# Mutating a minibinder against a Demequina YciI family protein

Target, a YciI family protein from Demequina: MPEYLLSVLHNYSTFVSPEGDELQAMYDSVAAFNDELQEAGAWVFAGGLEWPDKASVVDPTGDEPRTTDGPANDSAPTMGGMWIITAADRDAALRWATRGAVACGAPVEVRPFQGE

Starting minibinder: DEDEEEDEAFDARMRMRLLRQILEKMRTQPRAFRFWVQRLRAALLAFAEVVDDPEARRRLRELARVLAQDDDFSPDQRERIRRVVEDVLEELQ

A model of the two together, with the target as the first chain:
Amino acid sequence: MPEYLLSVLHNYSTFVSPEGDELQAMYDSVAAFNDELQEAGAWVFAGGLEWPDKASVVDPTGDEPRTTDGPANDSAPTMGGMWIITAADRDAALRWATRGAVACGAPVEVRPFQGE
Amino acid sequence: DEDEEEDEAFDARMRMRLLRQILEKMRTQPRAFRFWVQRLRAALLAFAEVVDDPEARRRLRELARVLAQDDDFSPDQRERIRRVVEDVLEELQ
Repeated sequence: MPEYLLSVLHNYSTFVSPEGDELQAMYDSVAAFNDELQEAGAWVFAGGLEWPDKASVVDPTGDEPRTTDGPANDSAPTMGGMWIITAADRDAALRWATRGAVACGAPVEVRPFQGE
Repeated sequence: DEDEEEDEAFDARMRMRLLRQILEKMRTQPRAFRFWVQRLRAALLAFAEVVDDPEARRRLRELARVLAQDDDFSPDQRERIRRVVEDVLEELQ
């Protein structure tokens, strides 16, 4: 069955992390979506990411090796978390992504994995 | 075809269930009401995309529009919102 990457997108110049009661509500919201994916047999992996200032870029492919702090680019939007799911086709993946976008209160990009 | 119709029916039930979950969270997590109102609005629009009845679709979209205009609701307004959404869902069962 095909696999899809669902990427939660944030604009980190305006994004405000939830705190207190809203943080608990976010955990509950995402947990409900994770449970639904698992019940349907569609869940493969999920994870939240640290903010982009925690990223590093390692590039040995130029004239000199380079490791730089920060994300590869500063353009919004940027992935803040992700799911890997299985779905029968693109339309099924988009239906899951709609549910996930509601859960996160954020847009979700859907991208199929290469393969069969 | 039948597979596509079954997938669409499953999707509609999932979106309806999501609306009910959000309504319950709005009641049980009143300190996070603003968080859940944002999700309720998104869930209403998502459900409207899969509802066949044009009048129900119009009502769902109107509810979402009203919620976008104000995030600060009194307890009476919160209960009224819940009742209106639940009434629409019961009609669509």

All structures and effects on binding were predicted computationally, and none was measured.

## p.Phe35Val and p.Ala42Leu

Both mutations fell in binder helix 2, where Phe35 lay against target Glu22, Ala25, Met26 and Ser29, and Ala42 against target Val102. The variant scored about level with the starting design, which remained the incumbent. Val35 no longer reached Ser29, while Leu42 added target Gly105, so a loss and a gain may have cancelled.

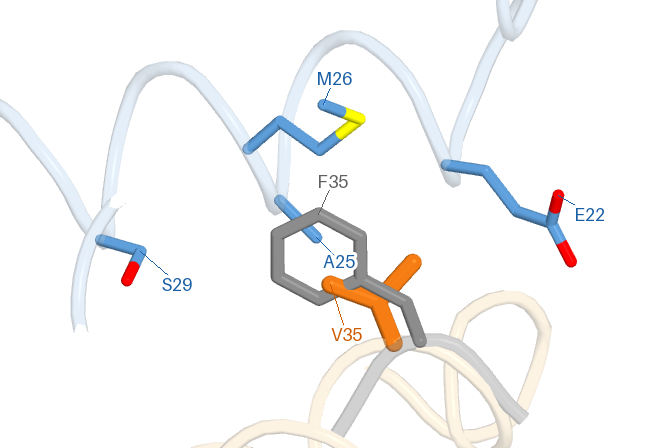
Binder p.Phe35Val, old side chain gray and new orange, with target Glu22, Ala25, Met26 and Ser29 in blue. Only one of the repeated predictions is pictured each time, with dashes for its possible hydrogen bonds; only those that persist from model to model count as bonds in the text.

## p.Phe35Lys

Lysine replaced the same binder ring, which covered target Ala25 and Met26. This variant came out far behind in the prediction. It could not be docked reliably, perhaps because a flexible, charged side chain suits that partly nonpolar patch poorly.

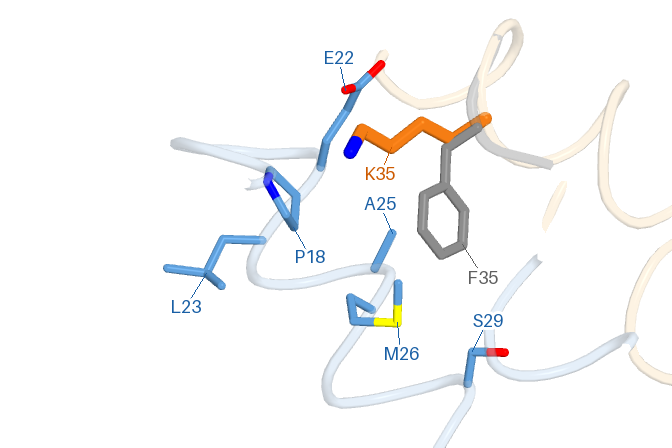
Binder p.Phe35Lys, overlaid on the incumbent's pose, near target Glu22, Ala25, Met26 and Ser29.

## p.Asp7Ser and p.Lys25Gln

In binder helix 1, Asp7 formed a salt bridge with target Arg95, and Lys25 another with target Asp28. The double mutant scored below the incumbent. Both neutral replacements only grazed those partners. Lost charge pairing was the likely cost, though this variant could not apportion it.

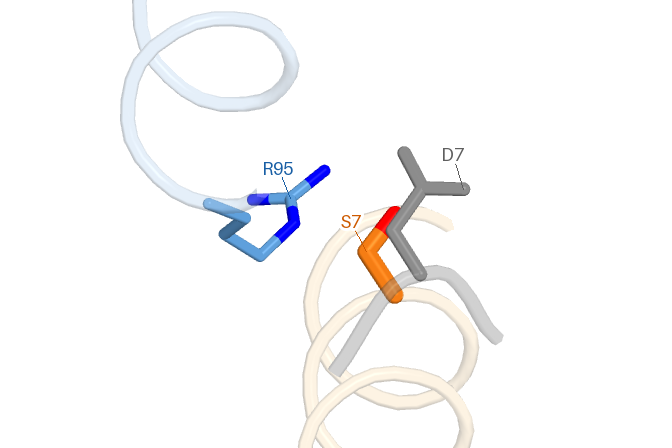
Binder p.Asp7Ser beside target Arg95.

## p.Ala43Lys

Ala43, in binder helix 2, made only glancing contact with target Val102. Lysine here put the design far behind in the prediction. No trustworthy pose emerged; there may be little room for a long, charged side chain beside that valine.

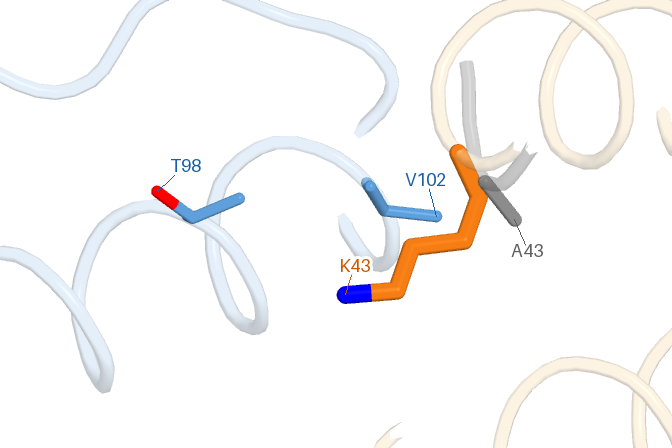
Binder p.Ala43Lys, overlaid on the incumbent's pose, with target Thr98 and Val102.

## p.Arg31Ala and p.Arg39Gln

Arg31, in the binder's loop, rested on target Asp21. Arg39, in helix 2, leaned on target Val102 and hydrogen-bonded to the backbone of target Cys104. Replacing both scored far below the incumbent. The placement was uncertain, and either shorter side chain could have removed an anchor.

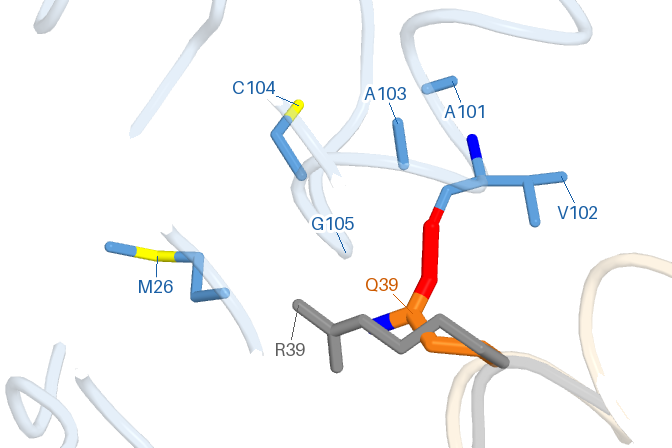
Binder p.Arg39Gln with target Met26 and Ala101 through Gly105.

## p.Phe35Val

Valine now replaced binder Phe35, the ring spanning target Glu22 to Ser29, without a second mutation. The prediction left it far behind. Val35 again missed Ser29, and the binder lost its salt bridges to target Arg95 and Asp28. Since the first variant differed only by Leu42, that leucine apparently compensated for the smaller side chain.

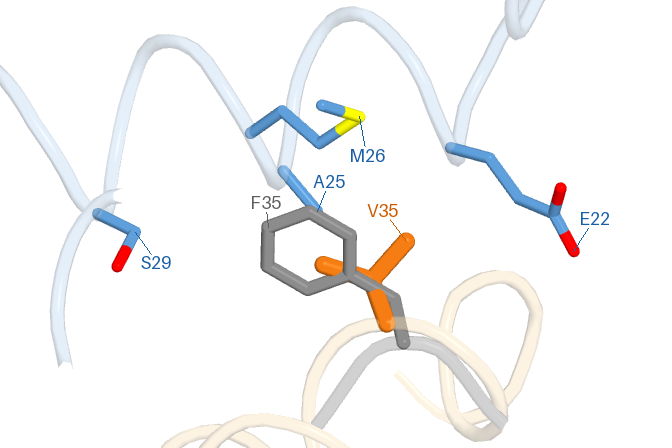
Binder p.Phe35Val against target Glu22, Ala25, Met26 and Ser29.

## p.Asp7Asn and p.Ala43Ile

Binder Asp7 paired with target Arg95, while binder Ala43 just brushed target Val102. Together these mutations scored far below the incumbent. With no dependable pose, the lost charge and crowding by the branched isoleucine both remained plausible causes.

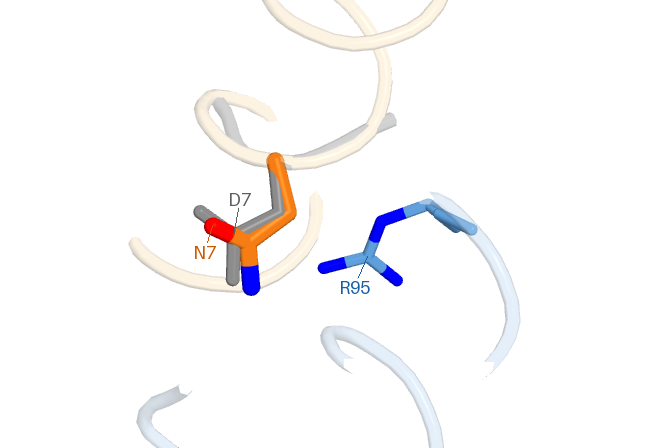
Binder p.Asp7Asn, overlaid on the incumbent's pose, beside target Arg95.

## p.Arg17Ile

Arg17, in binder helix 1, scarcely reached target Glu36. The isoleucine variant finished far behind in the prediction and had no well-defined placement. So faint a contact did not explain the drop, although a positive charge may matter near target Glu36 and Glu39.

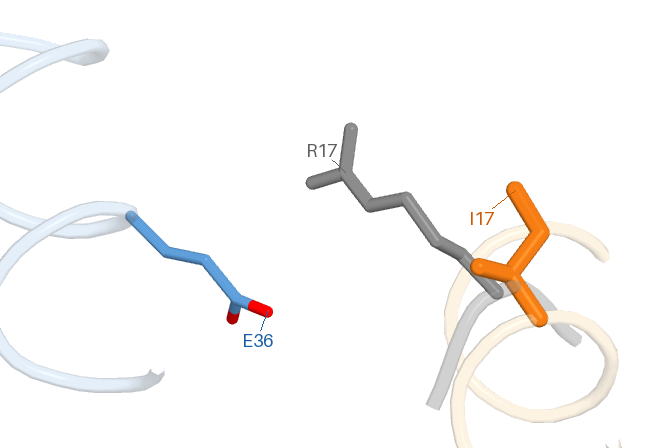
Binder p.Arg17Ile beside target Glu36.

## p.Arg34Pro

Arg34 sat early in binder helix 2, at the fringe of target Glu22. Proline scored below the incumbent. Its own contact was equally marginal, but binder Arg39 lost its packing against target Val102. Proline restricts the backbone and lacks an amide hydrogen, so it may have disturbed the helix.

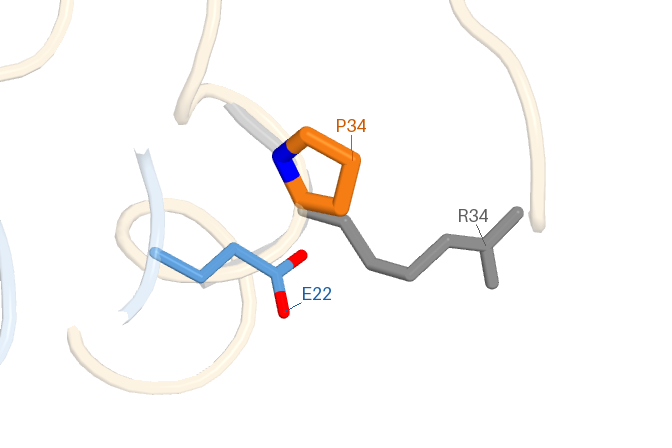
Binder p.Arg34Pro beside target Glu22.

## p.Arg15Glu

This mutation reversed the charge of Arg15, which lay against target Thr98 from binder helix 1. It came out behind in the prediction. Glu15 only skimmed target Arg99, and the salt bridge to target Arg95 passed from binder Asp7 to Asp11. An extra carboxylate may have unsettled the local charge pairing.

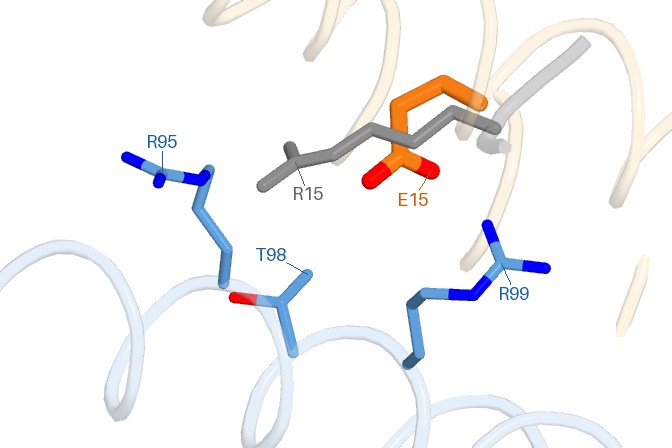
Binder p.Arg15Glu with target Arg95, Thr98 and Arg99.

## p.Gln38Tyr

Gln38, in binder helix 2, hardly touched target Gly105. With tyrosine there, the design scored far below the incumbent. The complex was too uncertain to interpret, though a rigid ring might crowd that target loop.

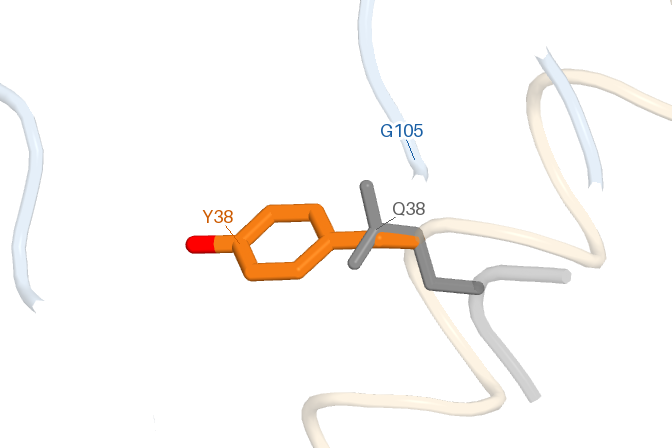
Binder p.Gln38Tyr beside target Gly105.

## p.Ala32Tyr and p.Arg39Asp

Ala32, in the binder's loop, sat against target Asp21, and binder Arg39 engaged target Val102 and the Cys104 backbone. The pair fell far behind in the prediction, with no convincing pose. Aspartate cannot donate hydrogen bonds to backbone carbonyls as arginine can, but tyrosine's bulk could also have been responsible.

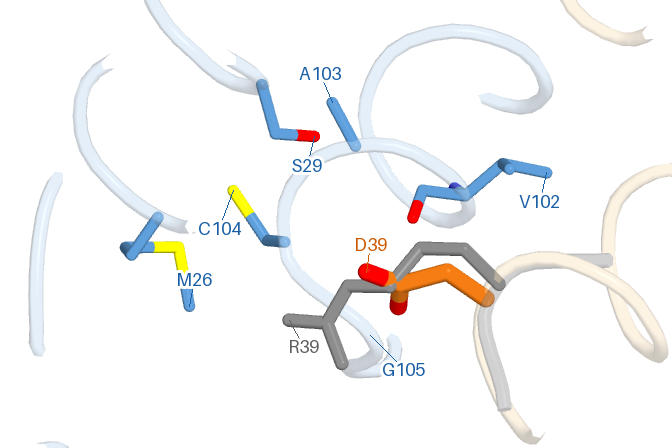
Binder p.Arg39Asp, overlaid on the incumbent's pose, with target Met26, Ser29 and Val102 through Gly105.

## p.Arg15Phe

An aromatic ring replaced binder Arg15, the residue lying on target Thr98. The variant came out ahead in the prediction and became the incumbent. Phe15 itself made no persistent target contact. Elsewhere, binder Asp11 gained a salt bridge with target Arg95, and binder Arg17 with target Glu36, while binder Gln21 lost its hydrogen bond to Glu36. The benefit was probably indirect: phenylalanine removed a positive charge near the target's arginines without adding a competing carboxylate.

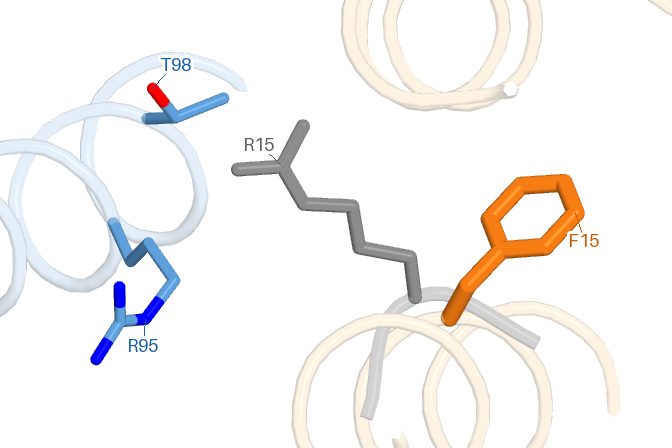
Binder p.Arg15Phe with target Arg95 and Thr98.

## p.Leu18Ala

In helix 1 of the new incumbent, Leu18 contacted target Arg99 and Val102. Alanine scored about the same and was not kept. It held Arg99 but lost Val102, while binder Phe15 settled against target Thr98 and Arg99, possibly making up the difference.

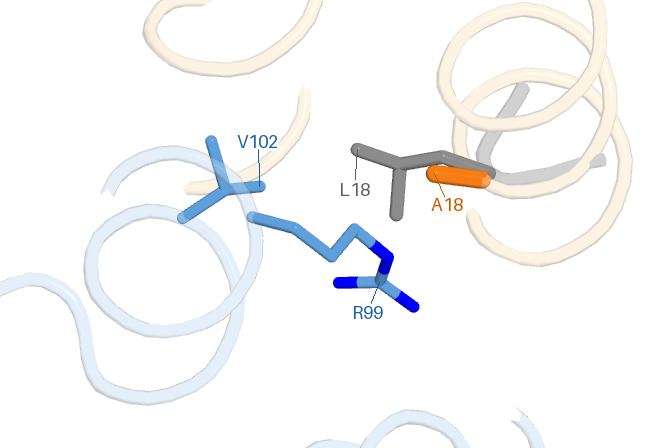
Binder p.Leu18Ala with target Arg99 and Val102.

## p.Arg39Thr

In the incumbent, binder Arg39 hydrogen-bonded to the backbone of target Val102, Ala103 and Cys104. The threonine variant trailed far behind in the prediction. Thr39 merely rested on Val102, and binder Arg17 lost its salt bridges to target Glu36 and Glu39. Arginine probably capped the exposed carbonyls at the end of the target helix, which threonine was too short to do.

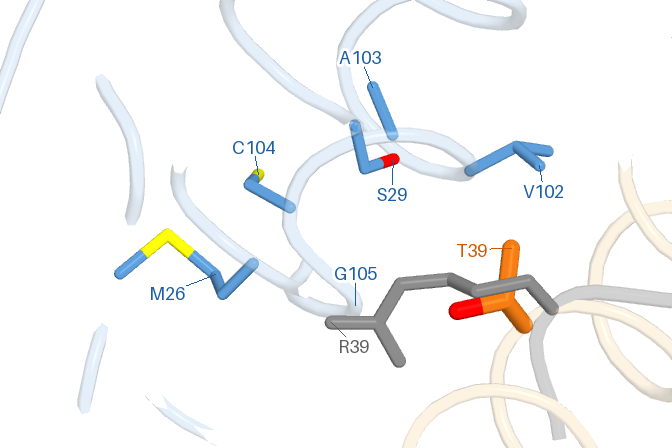
Binder p.Arg39Thr with target Met26, Ser29 and Val102 through Gly105.

## p.Lys25Gln

Binder Lys25 lay along target Asp28 and formed a salt bridge with it. Glutamine, this time the only mutation, scored below the incumbent. It kept just a trace of the contact, and binder Gln21 traded its hydrogen bond with the Asp28 backbone for bonds to target Glu36 and Arg99. The charge pair therefore seemed to matter in its own right.

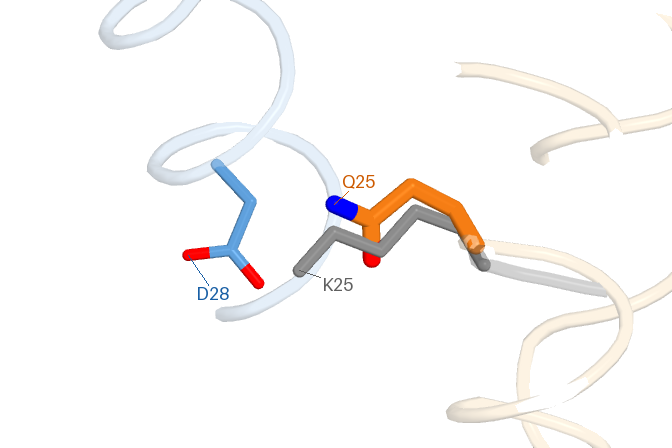
Binder p.Lys25Gln beside target Asp28.

## p.Ala12Arg and p.Ala42Leu

Ala12, in binder helix 1, had no lasting target contact, whereas Ala42, in helix 2, touched target Val102. The variant scored above the incumbent and replaced it. Arg12 likewise found no steady partner, Leu42 covered target Val102 and Gly105, and binder Asp7 added packing against target Arg95. Extra nonpolar contact from leucine would fit its earlier rescue of Val35, but the two mutations were not separated here.

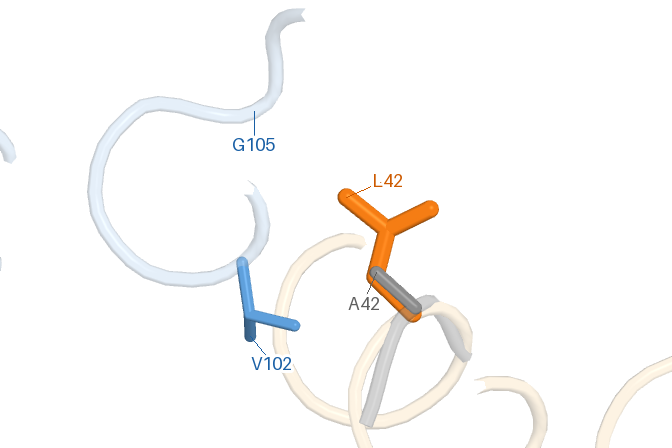
Binder p.Ala42Leu with target Val102 and Gly105.

## The design carrying p.Ala12Arg, p.Arg15Phe and p.Ala42Leu

That variant was the best overall, far ahead of the starting design in the prediction and with a confidently modelled interface.

Final sequence: DEDEEEDEAFDRRMFMRLLRQILEKMRTQPRAFRFWVQRLRLALLAFAEVVDDPEARRRLRELARVLAQDDDFSPDQRERIRRVVEDVLEELQ

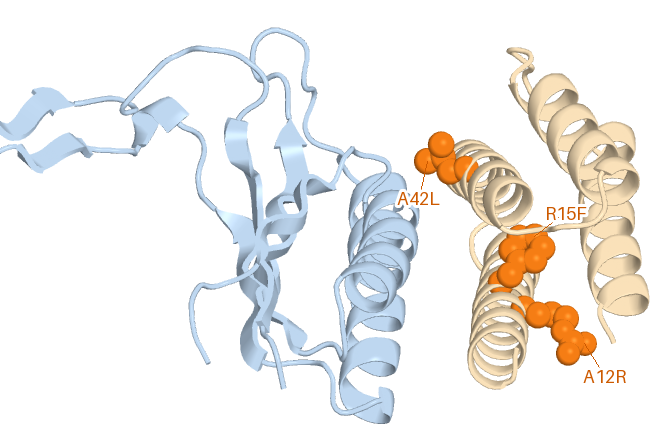
The final complex, target pale blue and binder pale orange, with side chains that differ from the start as orange spheres.

## What the predictions favor

Along binder helix 1, the predictions favored complementary charges: Arg17 facing target Glu36 and Glu39, Lys25 facing target Asp28 and, less certainly, Asp7 facing target Arg95. Binder Phe10 and Met14 packed around target Trp96 but were never varied, and Leu18 tolerated trimming. At binder position 15, phenylalanine was preferred to either charged residue, despite lacking steady contact.

In binder helix 2, they favored a large aromatic residue at 35 over target Ala25, Met26 and Ser29, alongside the unvaried binder Trp36. Position 39 called for arginine's reach and hydrogen-bond donors at the backbone of target Val102 through Cys104, and position 42 appeared to suit leucine against target Val102 and Gly105.

The predictions argued against shortening binder Arg39, neutralizing Arg17 or Lys25, and putting lysine or an uncompensated valine at 35. They also disfavored proline at 34, tyrosine at 38 and larger residues at 43, all binder positions where slight contact with the target did not mean freedom to mutate.